Review of an antibody Fv designed against a Nocardia carrier domain-containing protein

The starting design is an antibody Fv that sits across several helices and adjoining loops of its target, a carrier domain-containing protein from Nocardia (possibly a single domain of it). All structures and effects of sequence changes are computational predictions rather than measurements.

Target: MDLSKTSAPPELVEQLRVYFSALTATPLRPDDDIFELGLVNSLRALEIVAHVERTFGLEVDVDDLELDNFRTAARVAAFVTKKQVVADR

Starting design: VH: QVQLQESGPGLVKPSETLSLTCTVSGFSVSSYNWHWVRQAPGKGLEWLGVILVRGKTKYNTPFTSRLTISVDTSKNQFSLKLSSVTAADTAVYYCARHLYAVLDHWGQGTLVTVSS VL: EIVLTQSPDFQSVTPKEKVTITCRASQSIYLNLHWYQQKPDQSPKLLIKHASTLASGIPSRFSGSGSGTDFTLTINSLEAEDAATYYCQQGVDIPPTFGQGTKLEIK

Computed backbone of the complex, before any changes:
């Protein structure tokens, strides 16, 4: 699934960018890949998932536990937006 | 436009169960996370708990043994039950919608007085 | 648990003046600080989200700033209808917590 197509509110992207920059002690852009840059390990990845769950009141399923969802601030913002924009049924 | 309306008895006797319902208009109750927050007279805001989209609940620590939050999708409502109430539970009770880490819509609030 | 401390608790203010309210978090909450306005006998109303973004319909005289632990709500030209209690709220962790409130009254 291509989360880059989901438009997230700019303030959500910025909030997560600041979180990622603080977590890694590195100024980051929304599309900077923290795994490719070697800034986090698997333990830190679990911390990011826990942060997303607690901050947004989300339940991250086993099927959602793809590193692609959490590699950049922009991708996390898109994931949050998708999980919290529920189609009426 | 989302509208939230609390309802329930305004007077509850000590040791009994406080029961409130929030009726949601404009959106499906199944689509969002829903919070209960209360405010004792002249005091600040106190968070009680949340029910998540999939039905998982999280409660503020002092209330874990007394608080139940549930959803009735057929009525587009969610509710609060607080057991074993005392005068300290007298407050205005608010329901609120959670979106993107903020409580962006609040009900009008309903005063519940716990008194003999 | 994240504690939010607002300052001042109470302020008597004159219309047209600039008003500043602060909120300090016990640990970094990044940009996860939200402000609510509560007028007498009304429910809270979202004012500012994510430290600095105005909620829909909020007048531009309101602004927010800060990140990490120190946050500020500013009213640049106070109007009489701005007399209310203002609360900050952290949204980084459950349970969400609120500051103790800052009450603004008109002189």

Numbering runs sequentially along each chain, not by an antibody scheme. Heavy-chain CDR-H3 lies against target P9, T55, F56, V80, T81 and Q84, while CDR-H2 meets the target loop bearing G57, E59 and D61. Light-chain CDR-L1 and CDR-L2 cover the helical face from target E11 to A22, and CDR-L3 reaches target R54 and T55. Each round alters the parent sequence, the best design so far, and is compared with it.

Round 1. Light-chain D93->W is disfavored by the calculation. This CDR-L3 aspartate forms a salt bridge with target R54. Tryptophan rests against the same arginine, but its broad ring apparently cannot make up for the lost charge pair.

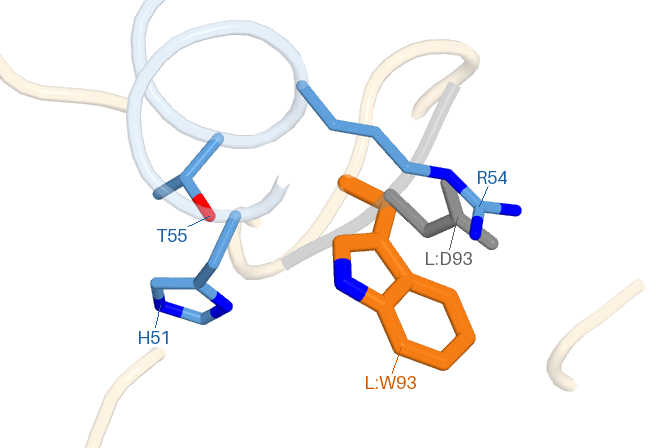
Light-chain D93->W beside target H51, R54 and T55, with the old side chain gray, the new one orange and target residues blue. Each close-up shows one of several predicted models, with close polar atoms joined by dashes; the text counts only contacts that most of the models share.

Round 2. Heavy-chain Y100->L with light-chain V92->S is predicted to be beneficial, and both enter the parent sequence. In CDR-H3, tyrosine lies against target P9, V80, T81 and Q84; leucine instead meets V85 and hydrogen-bonds to Q84 through its own backbone. Light-chain residue 92 keeps its backbone hydrogen bond to target T55. The smaller leucine may let its loop settle more closely, though this round cannot apportion the credit.

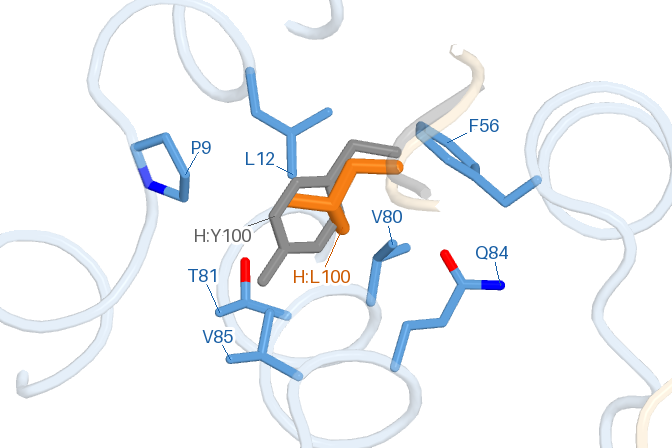
Heavy-chain Y100->L among target P9, V80, T81, Q84 and V85.

Round 3. For heavy-chain L100->Y with light-chain Y30->I, the predicted effect is strongly negative. No reliable pose emerges, so the new contacts are unknown. The pair removes both the leucine beside target V85 and the CDR-L1 ring covering target Y19, A22 and H51, a surface that a branched isoleucine may fit poorly.

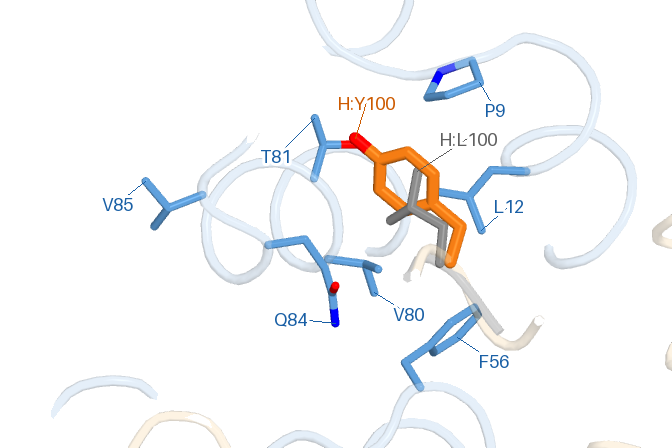
Heavy-chain L100->Y with target P9, L12, V80, Q84 and V85.

Round 4. Heavy-chain K56->R is predicted to be neutral and is not kept. Either side chain only grazes target E59 from CDR-H2, so exchanging one positive group for another seems to matter little.

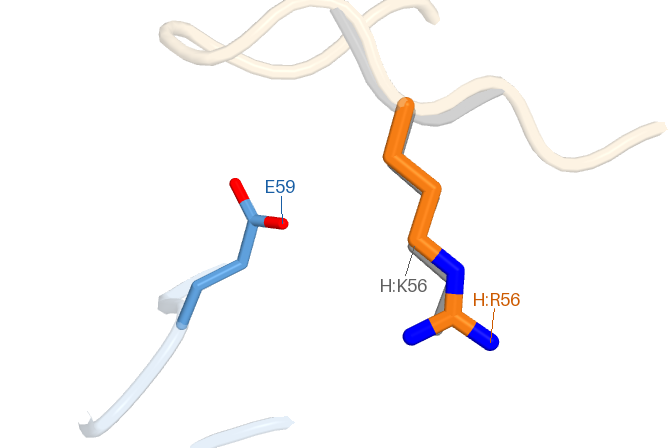
Heavy-chain K56->R near target E59.

Round 5. The calculation strongly disfavors heavy-chain L52->F with heavy-chain R54->K. In the parent sequence, the leucine lies over target G57 and E59, and the arginine forms a salt bridge with target D61. The variant cannot be placed with confidence. Phenylalanine might crowd the loop, or lysine might pair less well with the carboxylate.

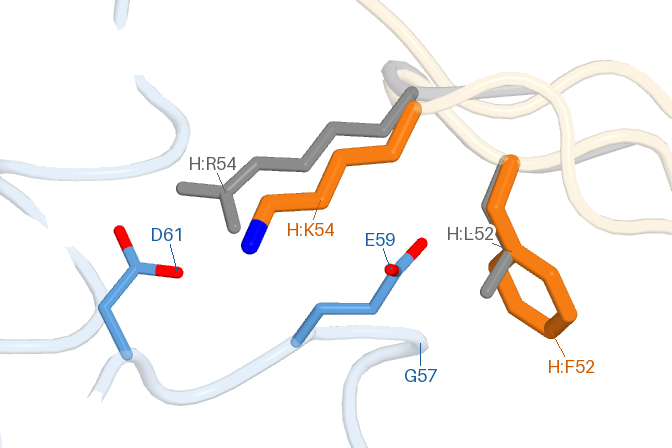
Heavy-chain L52->F and R54->K, overlaid on the parent pose, with target G57, E59 and D61.

Round 6. Heavy-chain L99->I with light-chain T53->I is predicted to be highly deleterious. The original residues touch target Q84 and E11, respectively, and the variant has no dependable pose. Branching near the backbone could disturb CDR-H3, while replacing threonine puts a wholly nonpolar group beside an acid.

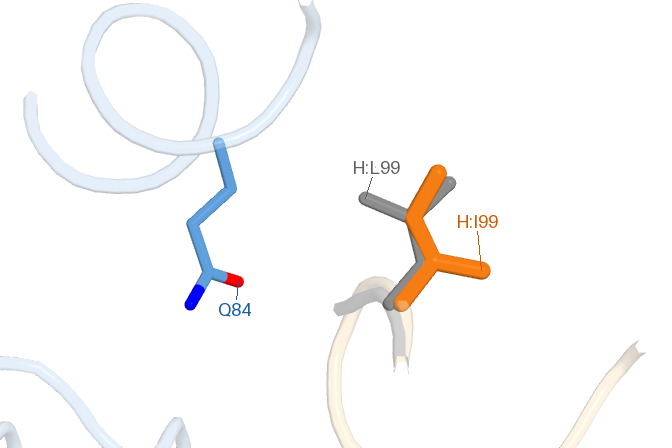
Heavy-chain L99->I, overlaid on the parent pose, beside target Q84.

Round 7. Light-chain P96->A makes essentially no predicted difference, and proline stays. Neither residue holds a consistent target contact from this CDR-L3 position. Heavy-chain Y32 picks up contact with target V86, without evident benefit.

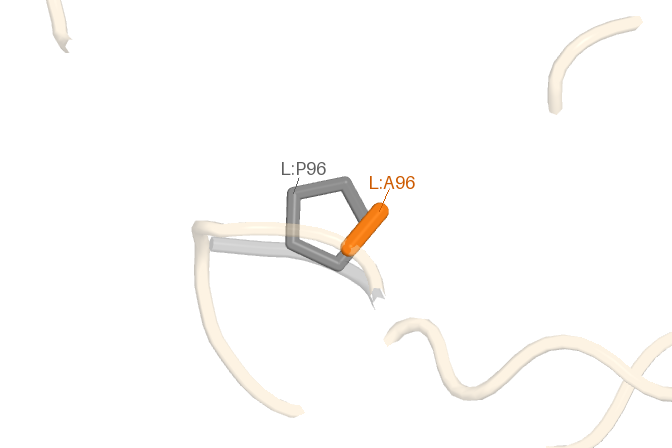
Light-chain P96->A, with no target residue near enough to draw.

Round 8. The predicted effect of light-chain D93->G is negative. The salt bridge to target R54 gives way to faint contact with R54 and T55. Since both a very large and a minimal replacement lose ground, the negative charge is probably what matters.

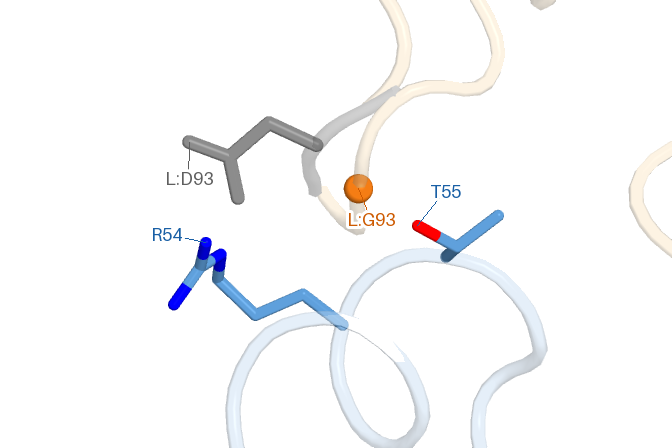
Light-chain D93->G beside target R54 and T55.

Round 9. Heavy-chain S31->G is neutral in the calculation and is not adopted. Serine in CDR-H1 brushes target V86 and glycine brushes A87, suggesting that the hydroxyl contributes little in this parent sequence.

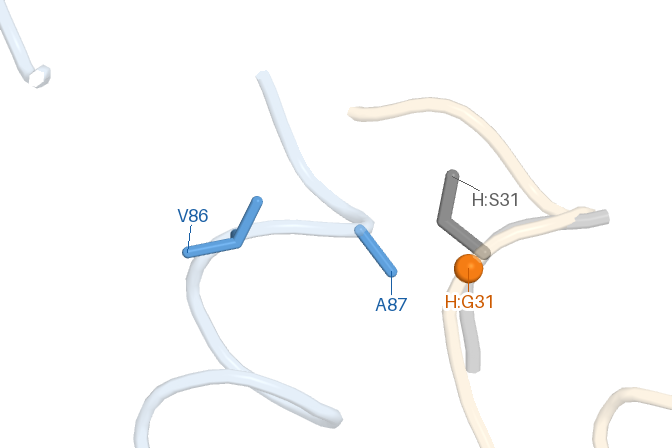
Heavy-chain S31->G near target V86 and A87.

Round 10. Heavy-chain L52->K with light-chain Y30->F is strongly disfavored by the calculation. One change puts a charge where leucine covers target G57 and E59; the other removes the hydroxyl from the ring against target Y19, A22 and H51. Lysine might seem a match for target E59, but no trustworthy pose results, and either change could be responsible.

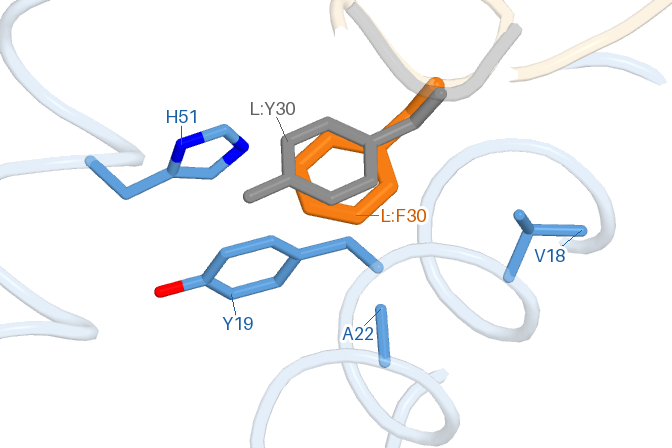
Light-chain Y30->F, overlaid on the parent pose, with target V18, Y19, A22 and H51.

Round 11. Together, light-chain S92->R and D93->Y have a large negative predicted effect. The original pair supplies the backbone hydrogen bond to target T55 and the salt bridge to target R54. The variant's placement is uncertain, but removing an acid and adding a positive charge near that arginine plausibly turns attraction into repulsion.

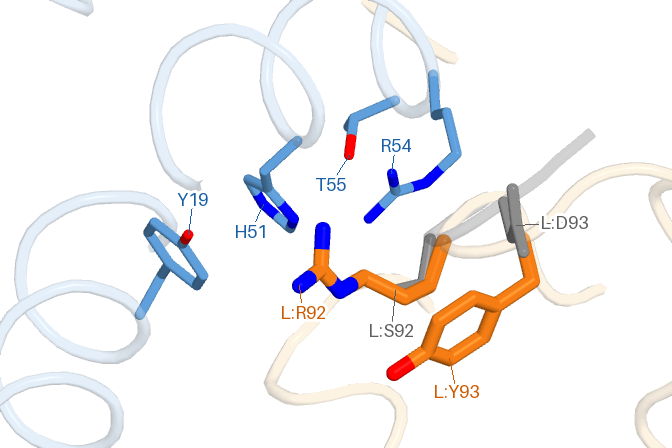
Light-chain S92->R and D93->Y, overlaid on the parent pose, with target Y19, H51, R54 and T55.

Round 12. Heavy-chain Y32->T is favored by the calculation and joins the parent sequence. The CDR-H1 tyrosine only skims target Q84 and V86, and threonine only Q84, so the benefit looks indirect. Heavy-chain S31 gains a hydrogen bond to target D88, heavy-chain N33 and L100 gain packing against target G57 and V80, respectively, and heavy-chain R54 is no longer close to the like-charged target K83. Removing the bulky ring may let the neighboring loops seat better.

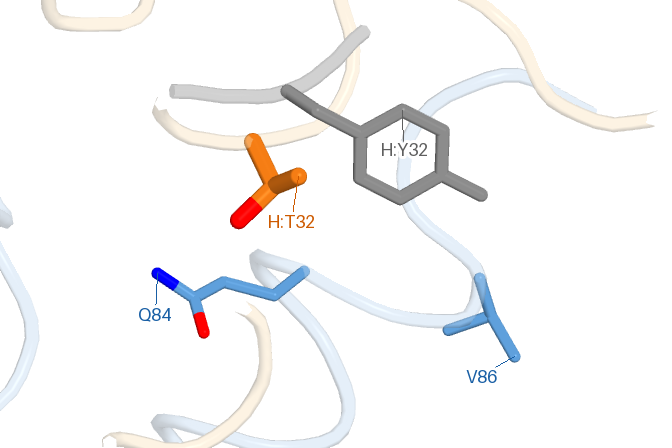
Heavy-chain Y32->T near target Q84 and V86.

Round 13. Heavy-chain L99->N with light-chain Y30->F is predicted to be strongly deleterious. Asparagine touches target V86 where leucine touched Q84, while phenylalanine keeps the tyrosine's partners. Heavy-chain S31 and N33 lose their hydrogen bonds to target D88 and the F56 backbone, although heavy-chain R97 and H98 take up those partners. This rearrangement points toward the CDR-H3 change, but neither change is tested alone.

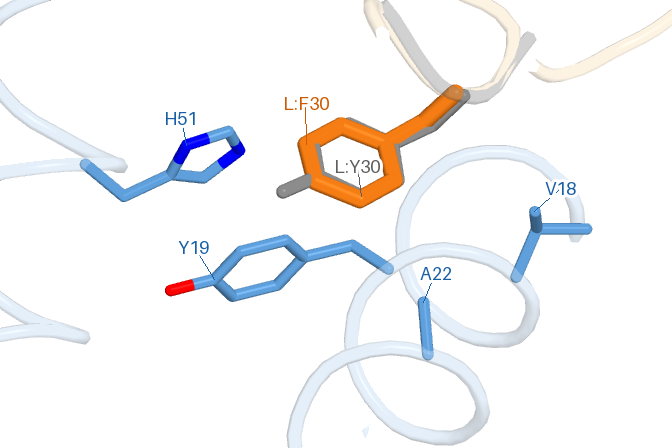
Light-chain Y30->F with target V18, Y19, A22 and H51.

Round 14. The calculation disfavors heavy-chain L100->Y. Leucine now contacts target P9, L12, V80 and V85. Tyrosine keeps P9, L12 and the backbone hydrogen bond to Q84, but trades the valines for polar T81 and Q84. The bond from heavy-chain S31 to target D88 disappears, and heavy-chain R54 again approaches target K83. This isolated reversal supports leucine as the better fit for the nonpolar patch.

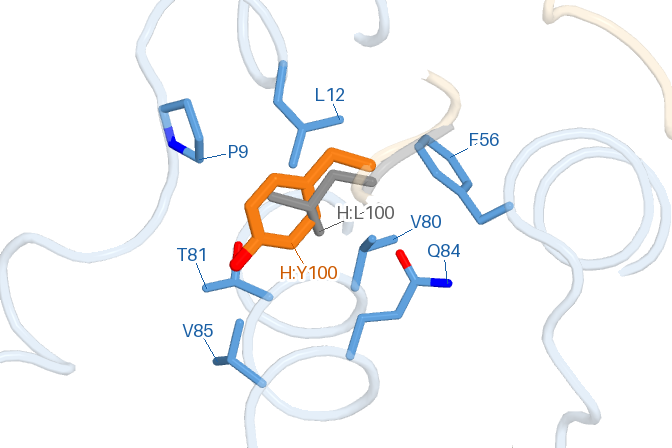
Heavy-chain L100->Y among target P9, L12, V80, T81, Q84 and V85.

Round 15. For heavy-chain V53->Y with heavy-chain R54->A, the predicted effect is sharply negative. Valine hardly reaches target E59, whereas tyrosine rests on target L58. Alanine, however, gives up the salt bridge to target D61 and most contact with E59. Heavy-chain L52 and A101 also lose packing against target E59 and T55, respectively. These losses likely outweigh the new aromatic contact.

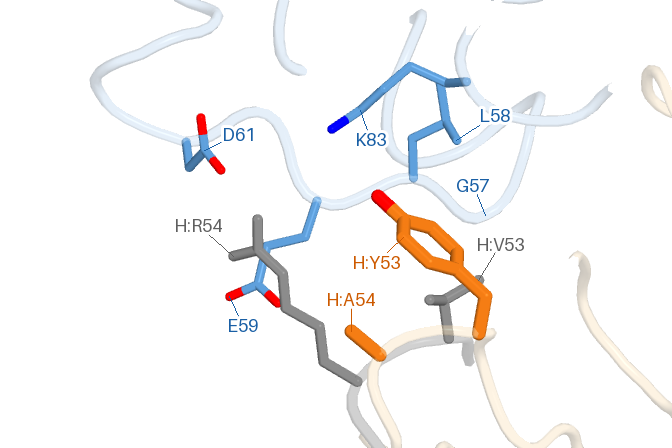
Heavy-chain V53->Y and R54->A with target G57, L58, E59, D61 and K83.

Round 16. Light-chain S92->P is heavily disfavored by the calculation. Proline touches target T55 but loses the backbone hydrogen bond that both serine and valine make, and heavy-chain A101 loses its contact with T55. Proline's rigid ring and lack of an amide hydrogen offer a likely explanation.

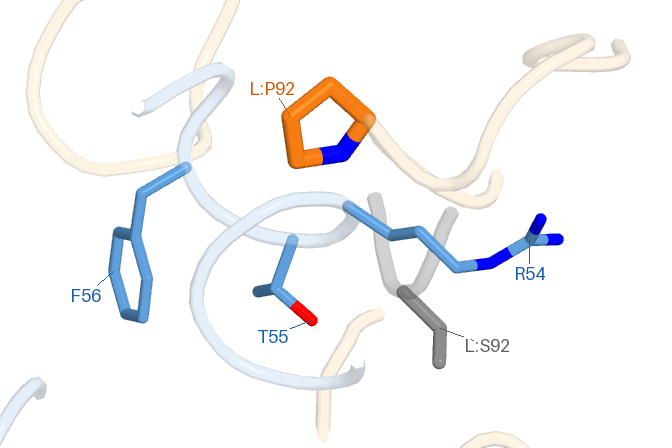
Light-chain S92->P, with the old binder overlaid on the new pose, beside target R54, T55 and F56.

Round 17. Light-chain L31->R is predicted to be very deleterious. The CDR-L1 leucine nestles against target E14, Q15 and V18; with arginine, no convincing pose is found. Despite the nearby glutamate, this helical surface seems to suit a compact nonpolar side chain.

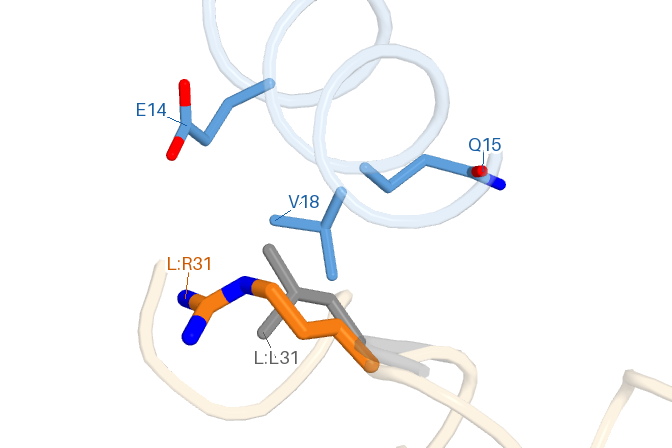
Light-chain L31->R, overlaid on the parent pose, with target E14, Q15 and V18.

Round 18. Light-chain H50->A with light-chain T53->Y has a strongly negative predicted effect. Both original CDR-L2 residues press against target E11, the salt-bridge partner of light-chain K49. Shrinking one and enlarging the other may disrupt that arrangement, but the pose is too uncertain to show how.

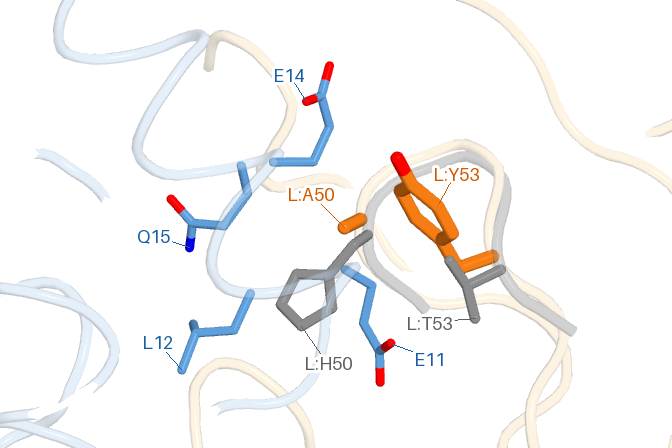
Light-chain H50->A and T53->Y, overlaid on the parent pose, with target E11, L12, E14 and Q15.

The best design comes from round 12 and carries heavy-chain Y32->T and Y100->L with light-chain V92->S. The calculation strongly favors it over the start, and its interface is confidently predicted.

Final design: VH: QVQLQESGPGLVKPSETLSLTCTVSGFSVSSTNWHWVRQAPGKGLEWLGVILVRGKTKYNTPFTSRLTISVDTSKNQFSLKLSSVTAADTAVYYCARHLLAVLDHWGQGTLVTVSS VL: EIVLTQSPDFQSVTPKEKVTITCRASQSIYLNLHWYQQKPDQSPKLLIKHASTLASGIPSRFSGSGSGTDFTLTINSLEAEDAATYYCQQGSDIPPTFGQGTKLEIK

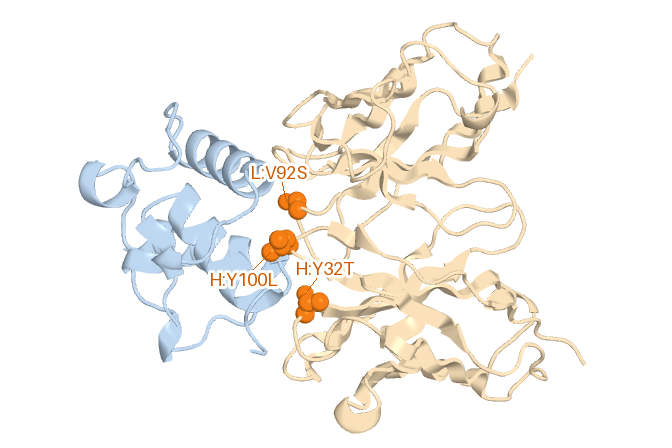
The whole final complex, with the target pale blue, the binder pale orange and side chains that differ from the start as orange spheres.

On the heavy chain, the predictions favor leucine over tyrosine at 100, facing target P9, L12, V80 and V85. They also favor threonine over tyrosine at 32, in a pose where heavy-chain S28 and S31 hydrogen-bond to target D88. On the light chain, they favor an acid at 93 for target R54, leucine at 31 against the target helix, and a residue at 92 whose backbone can hydrogen-bond to target T55.

With less certainty, because they change only in pairs, the predictions support keeping nonpolar heavy-chain L52 and L99, heavy-chain R54 opposite target D61, aromatic light-chain Y30, and light-chain H50 and T53 around target E11. They argue against proline at light-chain 92, arginine at light-chain 31, and giving up a salt bridge for added bulk.